Mutating a nanobody against the molybdopterin synthase sulfur carrier subunit

The target is the molybdopterin synthase sulfur carrier subunit from Alphaproteobacteria.

Target sequence: MKIIYFSWVRERIGINHEIINLPKDINNIEKLLDFLSHKGSGYKDALSNKKVLKFSVNFEFVDITHKIKNDDEIAIFPPVTGG

Starting nanobody (numbered sequentially, not by an antibody scheme): QVQLVQSGGGLVQAGGSLRLSCAASVRLSAIDVMGWYRQAPGKQRELVADIDDDGGTLYADSGKGRFTISRDNAKNTVYLQMNRLKPEDTAVYYCHAVIFDGTLRRAWGQGTQVTVSS

All structures and effects reported here are computed predictions, not measurements.

1. L104P changes CDR3 of the starting design, which has no reliable placement on the target. Predicted binding is much stronger, and the variant becomes the current lead. P104 rests against target F6, F59, A75 and F77. Proline probably suits this aromatic patch by offering a compact nonpolar ring while stiffening the loop.

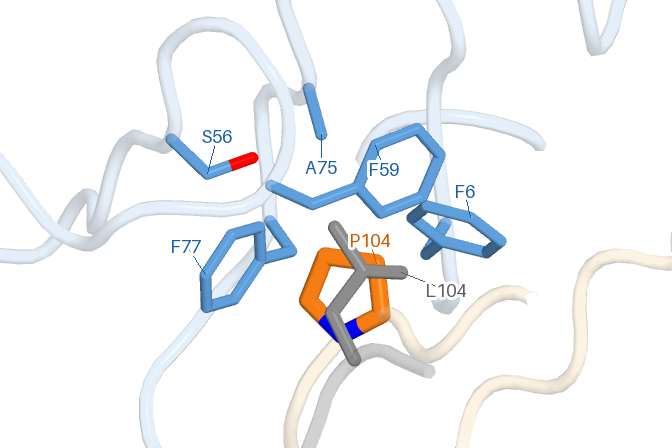
L104P among target F6, F59, A75 and F77, with the old side chain gray, the new one orange and target residues blue. These views use one predicted model apiece and draw its polar contacts as dashes; the discussion ignores those that don't recur across predictions.

2. F100D/R106F alters two CDR3 residues: F100 contacts target F6 and F77, while R106 lies against target F59 and forms a salt bridge with E73. Computed binding drops sharply, and the pair is discarded. The nanobody no longer has a dependable pose. A carboxylate among aromatic rings and the loss of the salt bridge are both plausible causes.

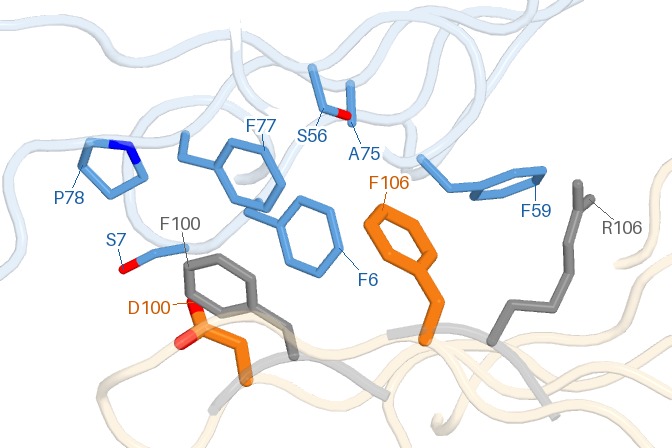
F100D/R106F near target F6, F59 and F77.

3. D50E lengthens a CDR2 acid that pairs with target K2 and touches H17. The variant comes out behind in the prediction and is not kept. E50 retains the salt bridge, packs against K2 and hydrogen-bonds to H17, while binder V33 and V98 reach target I4. These contacts do not explain the decline.

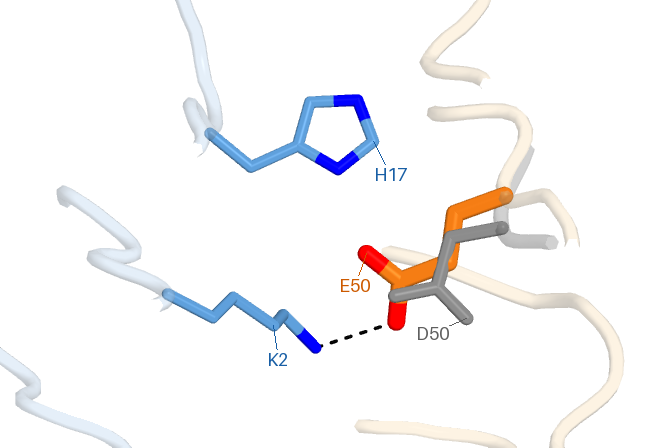
D50E beside target K2 and H17.

4. V98A/R106G trims CDR3, where V98 meets target F6 and F59, and R106 engages target F59 and E73. Predicted binding is far weaker, so the current lead stands. No reliable complex emerges, possibly because the small replacements give up both nonpolar surface and a charge pair.

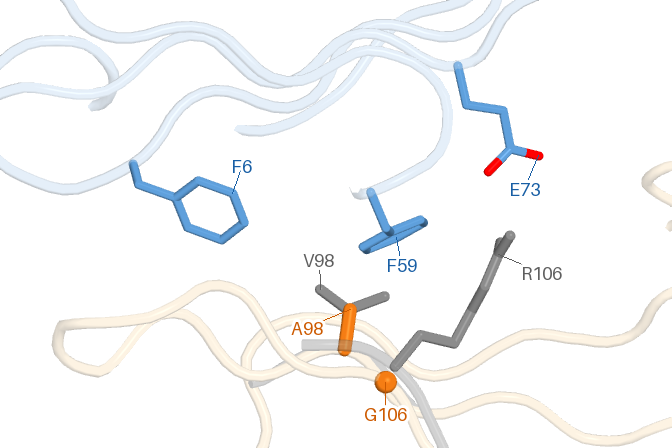
V98A/R106G laid onto the earlier design's pose, with target F6, F59 and E73.

5. D52Q/P104H replaces a CDR2 residue touching target N16 and the CDR3 proline on the aromatic patch. The pair is predicted to diminish binding greatly and is dropped. The placement becomes uncertain. A larger, more polar histidine may fit the patch poorly, although D52Q could contribute.

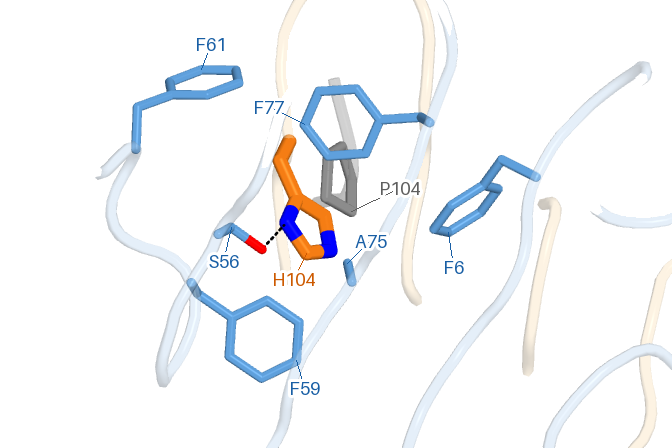
P104H near target F6, F59, F61 and F77.

6. D53G/T57A/L58I/T103E spans two loops. In CDR2, D53 forms a salt bridge with target R10, T57 has no persistent contact, and L58 covers target H17, E18 and I19. In CDR3, T103 touches target F61. Computed binding goes up, and all four mutations enter the current lead. I58 and E103 keep their predecessors' partners, G53 grazes target N16, and A57 grazes target H17. Binder positions 53 and 54 both lose their salt bridges to R10, which suggests these are dispensable. The contacts reveal no clear source of the gain.

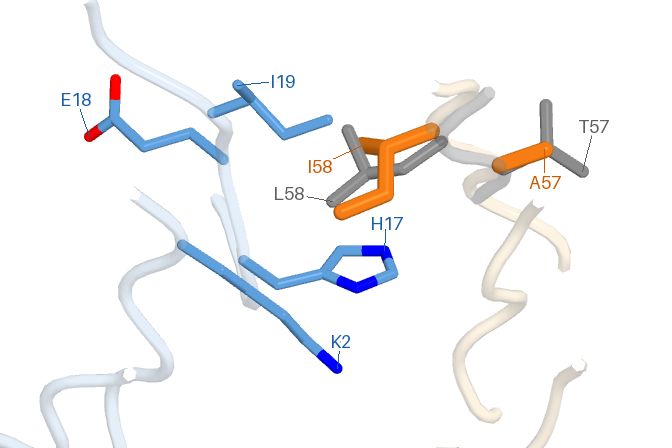
T57A/L58I alongside target K2, H17, E18 and I19.

7. F100Y/G102W enlarges two CDR3 residues: F100 sits against target F6 and F77, and G102 only brushes target F77 and V80. The variant falls far behind in the prediction and is set aside. It has no well-defined pose. Tryptophan may crowd the loop or disturb a turn that needs glycine, and the tyrosine hydroxyl may be unwelcome on a nonpolar surface.

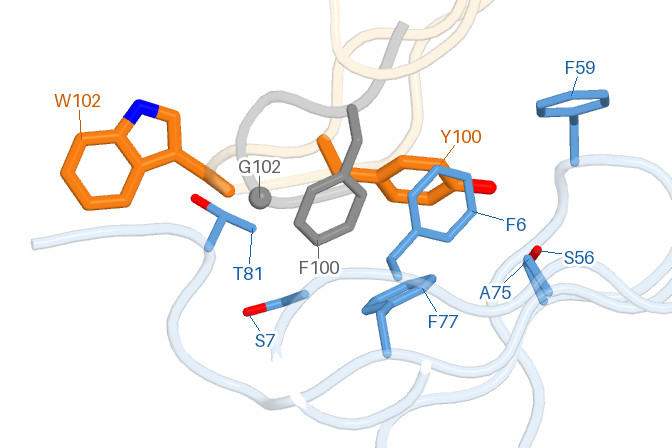
F100Y/G102W near target F6, F77 and T81.

8. D50Y puts an aromatic ring in place of the CDR2 acid paired with target K2. Computed binding goes down steeply, and D50 stays. The complex cannot be modelled with confidence. Tyrosine cannot balance the lysine's charge and may be too bulky here.

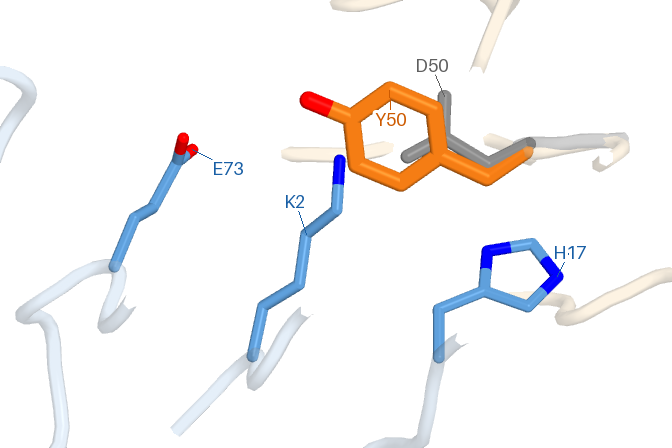
D50Y laid onto the earlier design's pose, with target K2, H17 and E73.

9. D50E/I99T again lengthens the partner of target K2 and changes a CDR3 residue with no consistent target contact. The pair comes out ahead in the prediction and is carried forward. E50 keeps the salt bridge, lies against target K2 and H17, and hydrogen-bonds to H17. Binder I58 now reaches target K2 and binder H96 meets target F59, while T99 stays out of contact. Since D50E alone is unfavorable in round 3, the gain may depend on I99T or on the mutations from round 6.

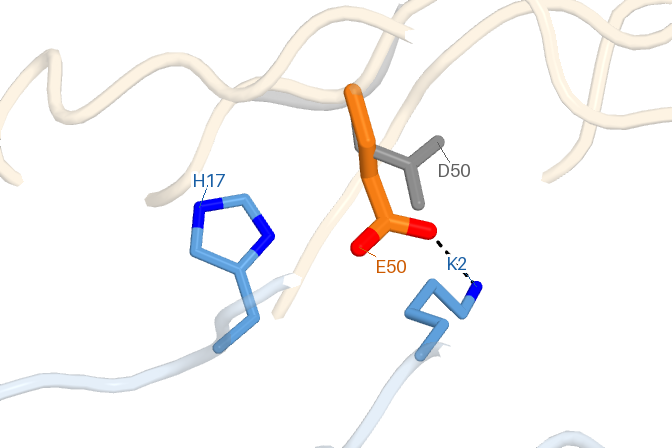
D50E with target K2 and H17.

10. A57T/I58V/F100Y/P104L changes CDR2, where A57 skims target H17 and I58 spans K2, H17, E18 and I19, along with two CDR3 residues on the aromatic patch. Predicted binding is much weaker, and none of the mutations is retained. No trustworthy pose remains. Undoing the proline is a likely contributor, but F100Y, also present in round 7, and the CDR2 changes cannot be excluded.

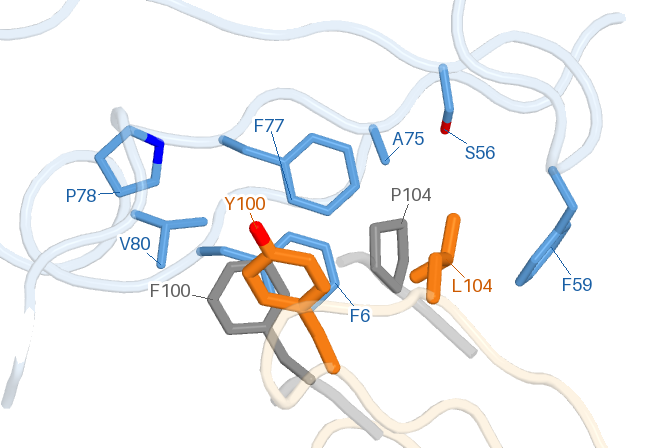
F100Y/P104L near target F6, F59, A75 and F77.

11. D54E/R106S alters a CDR2 residue at the fringe of target N16 and the CDR3 arginine, which in the current lead touches target F59 without bridging to E73. The pair is predicted to diminish binding and is not adopted. E54 still grazes N16 and S106 still meets F59, so the contacts leave the loss unexplained.

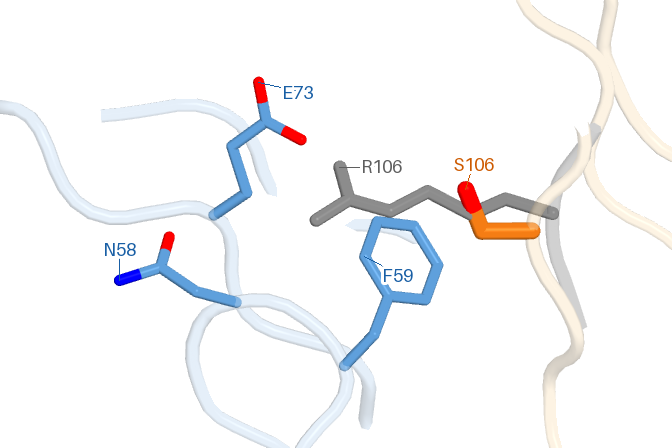
R106S beside target N58, F59 and E73.

12. P104L, on its own, restores leucine where proline contacts target F6, F59, A75 and F77. Computed binding goes down, and the proline is kept. L104 touches F6 and F59 but misses A75 and F77. Binder E103 also loses target F61, although binder V33 gains target I4. This supports the idea that proline seats the loop across the whole patch.

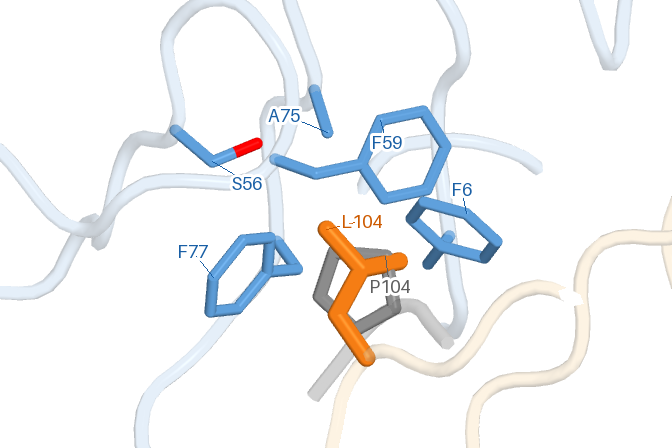
P104L among target F6, F59, A75 and F77.

13. V98L enlarges a CDR3 side chain lying against target I4, F6 and F59. The variant comes out far behind in the prediction, leaving V98 in place. L98 has the same partners, but binder H96 loses target F59. The site may be too tight for leucine, though the contact changes are small for so large an effect.

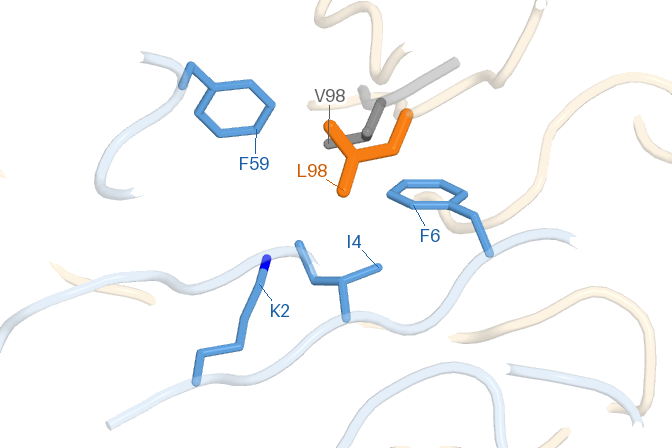
V98L near target I4, F6 and F59.

14. D32P/Y59F replaces a CDR1 acid that touches target F6 and pairs with R10, plus a CDR2 tyrosine in marginal contact with target I19. Predicted binding is weaker, and the current lead is unchanged. P32 keeps the F6 contact without the salt bridge, and binder F59 still skims I19. Binder H96 leaves target F59, while R106 regains target E73. Losing the charge pair with R10 is a plausible cause, but it is not tested alone.

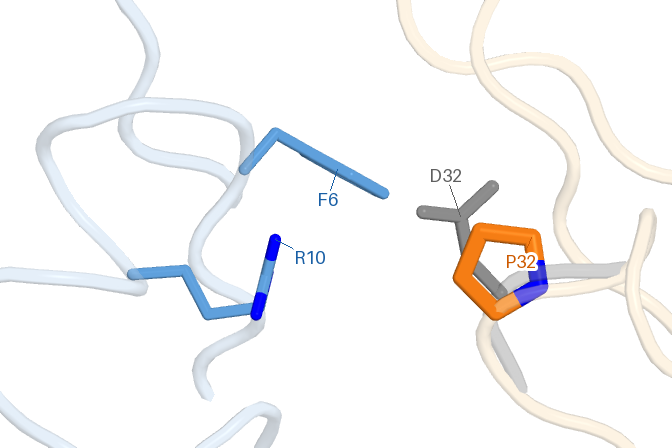
D32P beside target F6 and R10.

15. V33L/E50D/A57T/P104L changes a CDR1 valine touching target H17 and reverts three residues: E50 at target K2 and H17, A57 at the edge of H17, and P104 on the aromatic patch. Computed binding falls substantially, and the set is rejected. L33 adds target I4 and T57 still grazes H17, but D50 keeps only its salt bridge and L104 loses target A75 and F77. Binder H96, V98 and E103 lose target F59, F6 and F61, respectively. Poorer CDR3 packing probably outweighs new polar links from binder D52 to target H17 and from binder R106 to target E73.

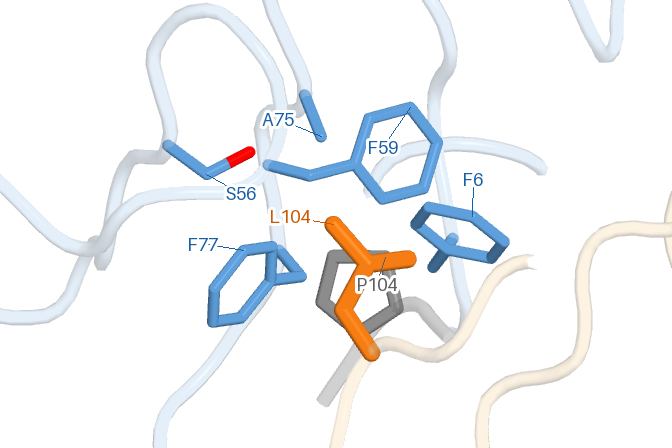
P104L with target F6, F59, A75 and F77.

16. E50D/G56S shortens the CDR2 acid at target K2 and H17 and replaces a CDR2 glycine whose backbone hydrogen-bonds to H17. Predicted binding is essentially unchanged, and the current lead is retained. D50 holds only the salt bridge, and binder S56 preserves the backbone bond. Binder I58 loses target K2 and H96 loses target F59, while R106 recovers target E73. Either acid seems workable at position 50, unless G56S offsets a loss.

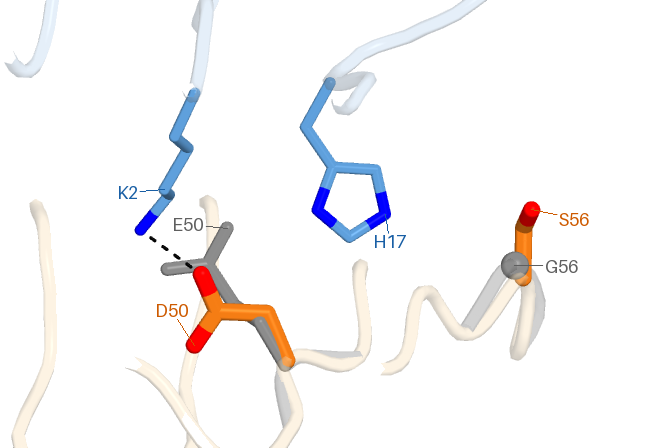
E50D/G56S near target K2 and H17.

17. A30D/V33F modifies CDR1, where A30 makes no lasting contact and V33 touches target H17. The pair is predicted to boost binding and joins the current lead. F33 spreads across target I4, F6, N16 and H17, while D30 stays off the interface. Binder R106 regains its bridge to target E73 but approaches the like-charged target K2, and binder H96 loses target F59. The ring plausibly fills space that valine leaves open, although an indirect effect of D30 is possible.

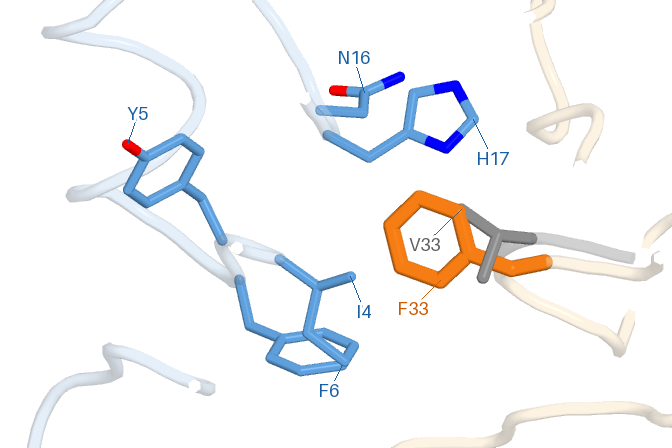
V33F among target I4, F6, N16 and H17.

18. R106F replaces the CDR3 arginine that lies against target F59, pairs with E73 and sits close to K2. The variant comes out behind in the prediction, so R106 remains. F106 keeps the F59 contact and removes the charge conflict, but the salt bridge disappears and binder V98 and P104 both lose target F59. New contacts from binder Y37, L47 and D52 to target F59, K2 and H17, respectively, apparently do not compensate.

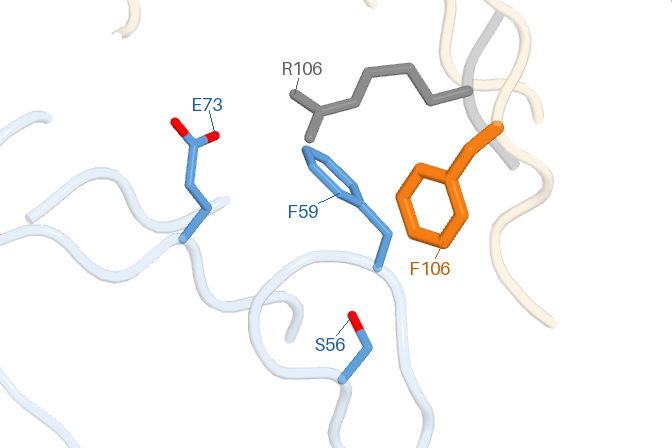
R106F beside target S56, F59 and E73.

The best design is the lead from round 17, carrying A30D/V33F/D50E/D53G/T57A/L58I/I99T/T103E/L104P. Its predicted binding is far stronger than that of the starting nanobody, and its interface is modelled with confidence.

Final sequence: QVQLVQSGGGLVQAGGSLRLSCAASVRLSDIDFMGWYRQAPGKQRELVAEIDGDGGAIYADSGKGRFTISRDNAKNTVYLQMNRLKPEDTAVYYCHAVTFDGEPRRAWGQGTQVTVSS

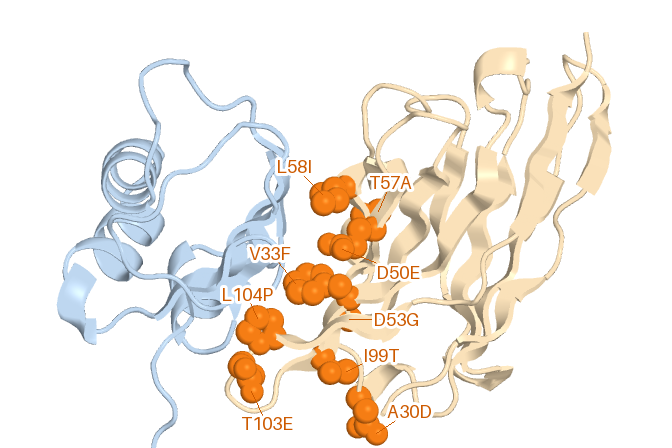
The whole final complex, with the target pale blue, the binder pale orange and side chains that differ from the start as orange spheres.

The predictions favor a binder that covers the target's nonpolar strand residues I4, F6, F59, A75 and F77 with closely fitted side chains. In CDR3, single mutations support proline at 104 and valine at 98, each over leucine. Phenylalanines at 33 and 100 complete the cover, though their support comes only from combined mutations.

Around this patch, the favored design places an acid at 50 against target K2, aspartate at 32 against target R10, and arginine at 106 by target F59 and E73. CDR2 follows target N16 to I19, using hydrogen bonds from D52, D54 and the G56 backbone together with nonpolar contact from I58. Framework Y37 adds hydrogen bonds to target K2 and E73, and CDR3 E103 rests on target F61.

The predictions disfavor tyrosine at 50 and phenylalanine at 106, as well as combinations that shrink 98 or 106, add polarity at 100 or 104, add bulk at 102, or remove the acid at 32. Extra contacts alone do not ensure stronger predicted binding, and a mutation's value can depend on the others present.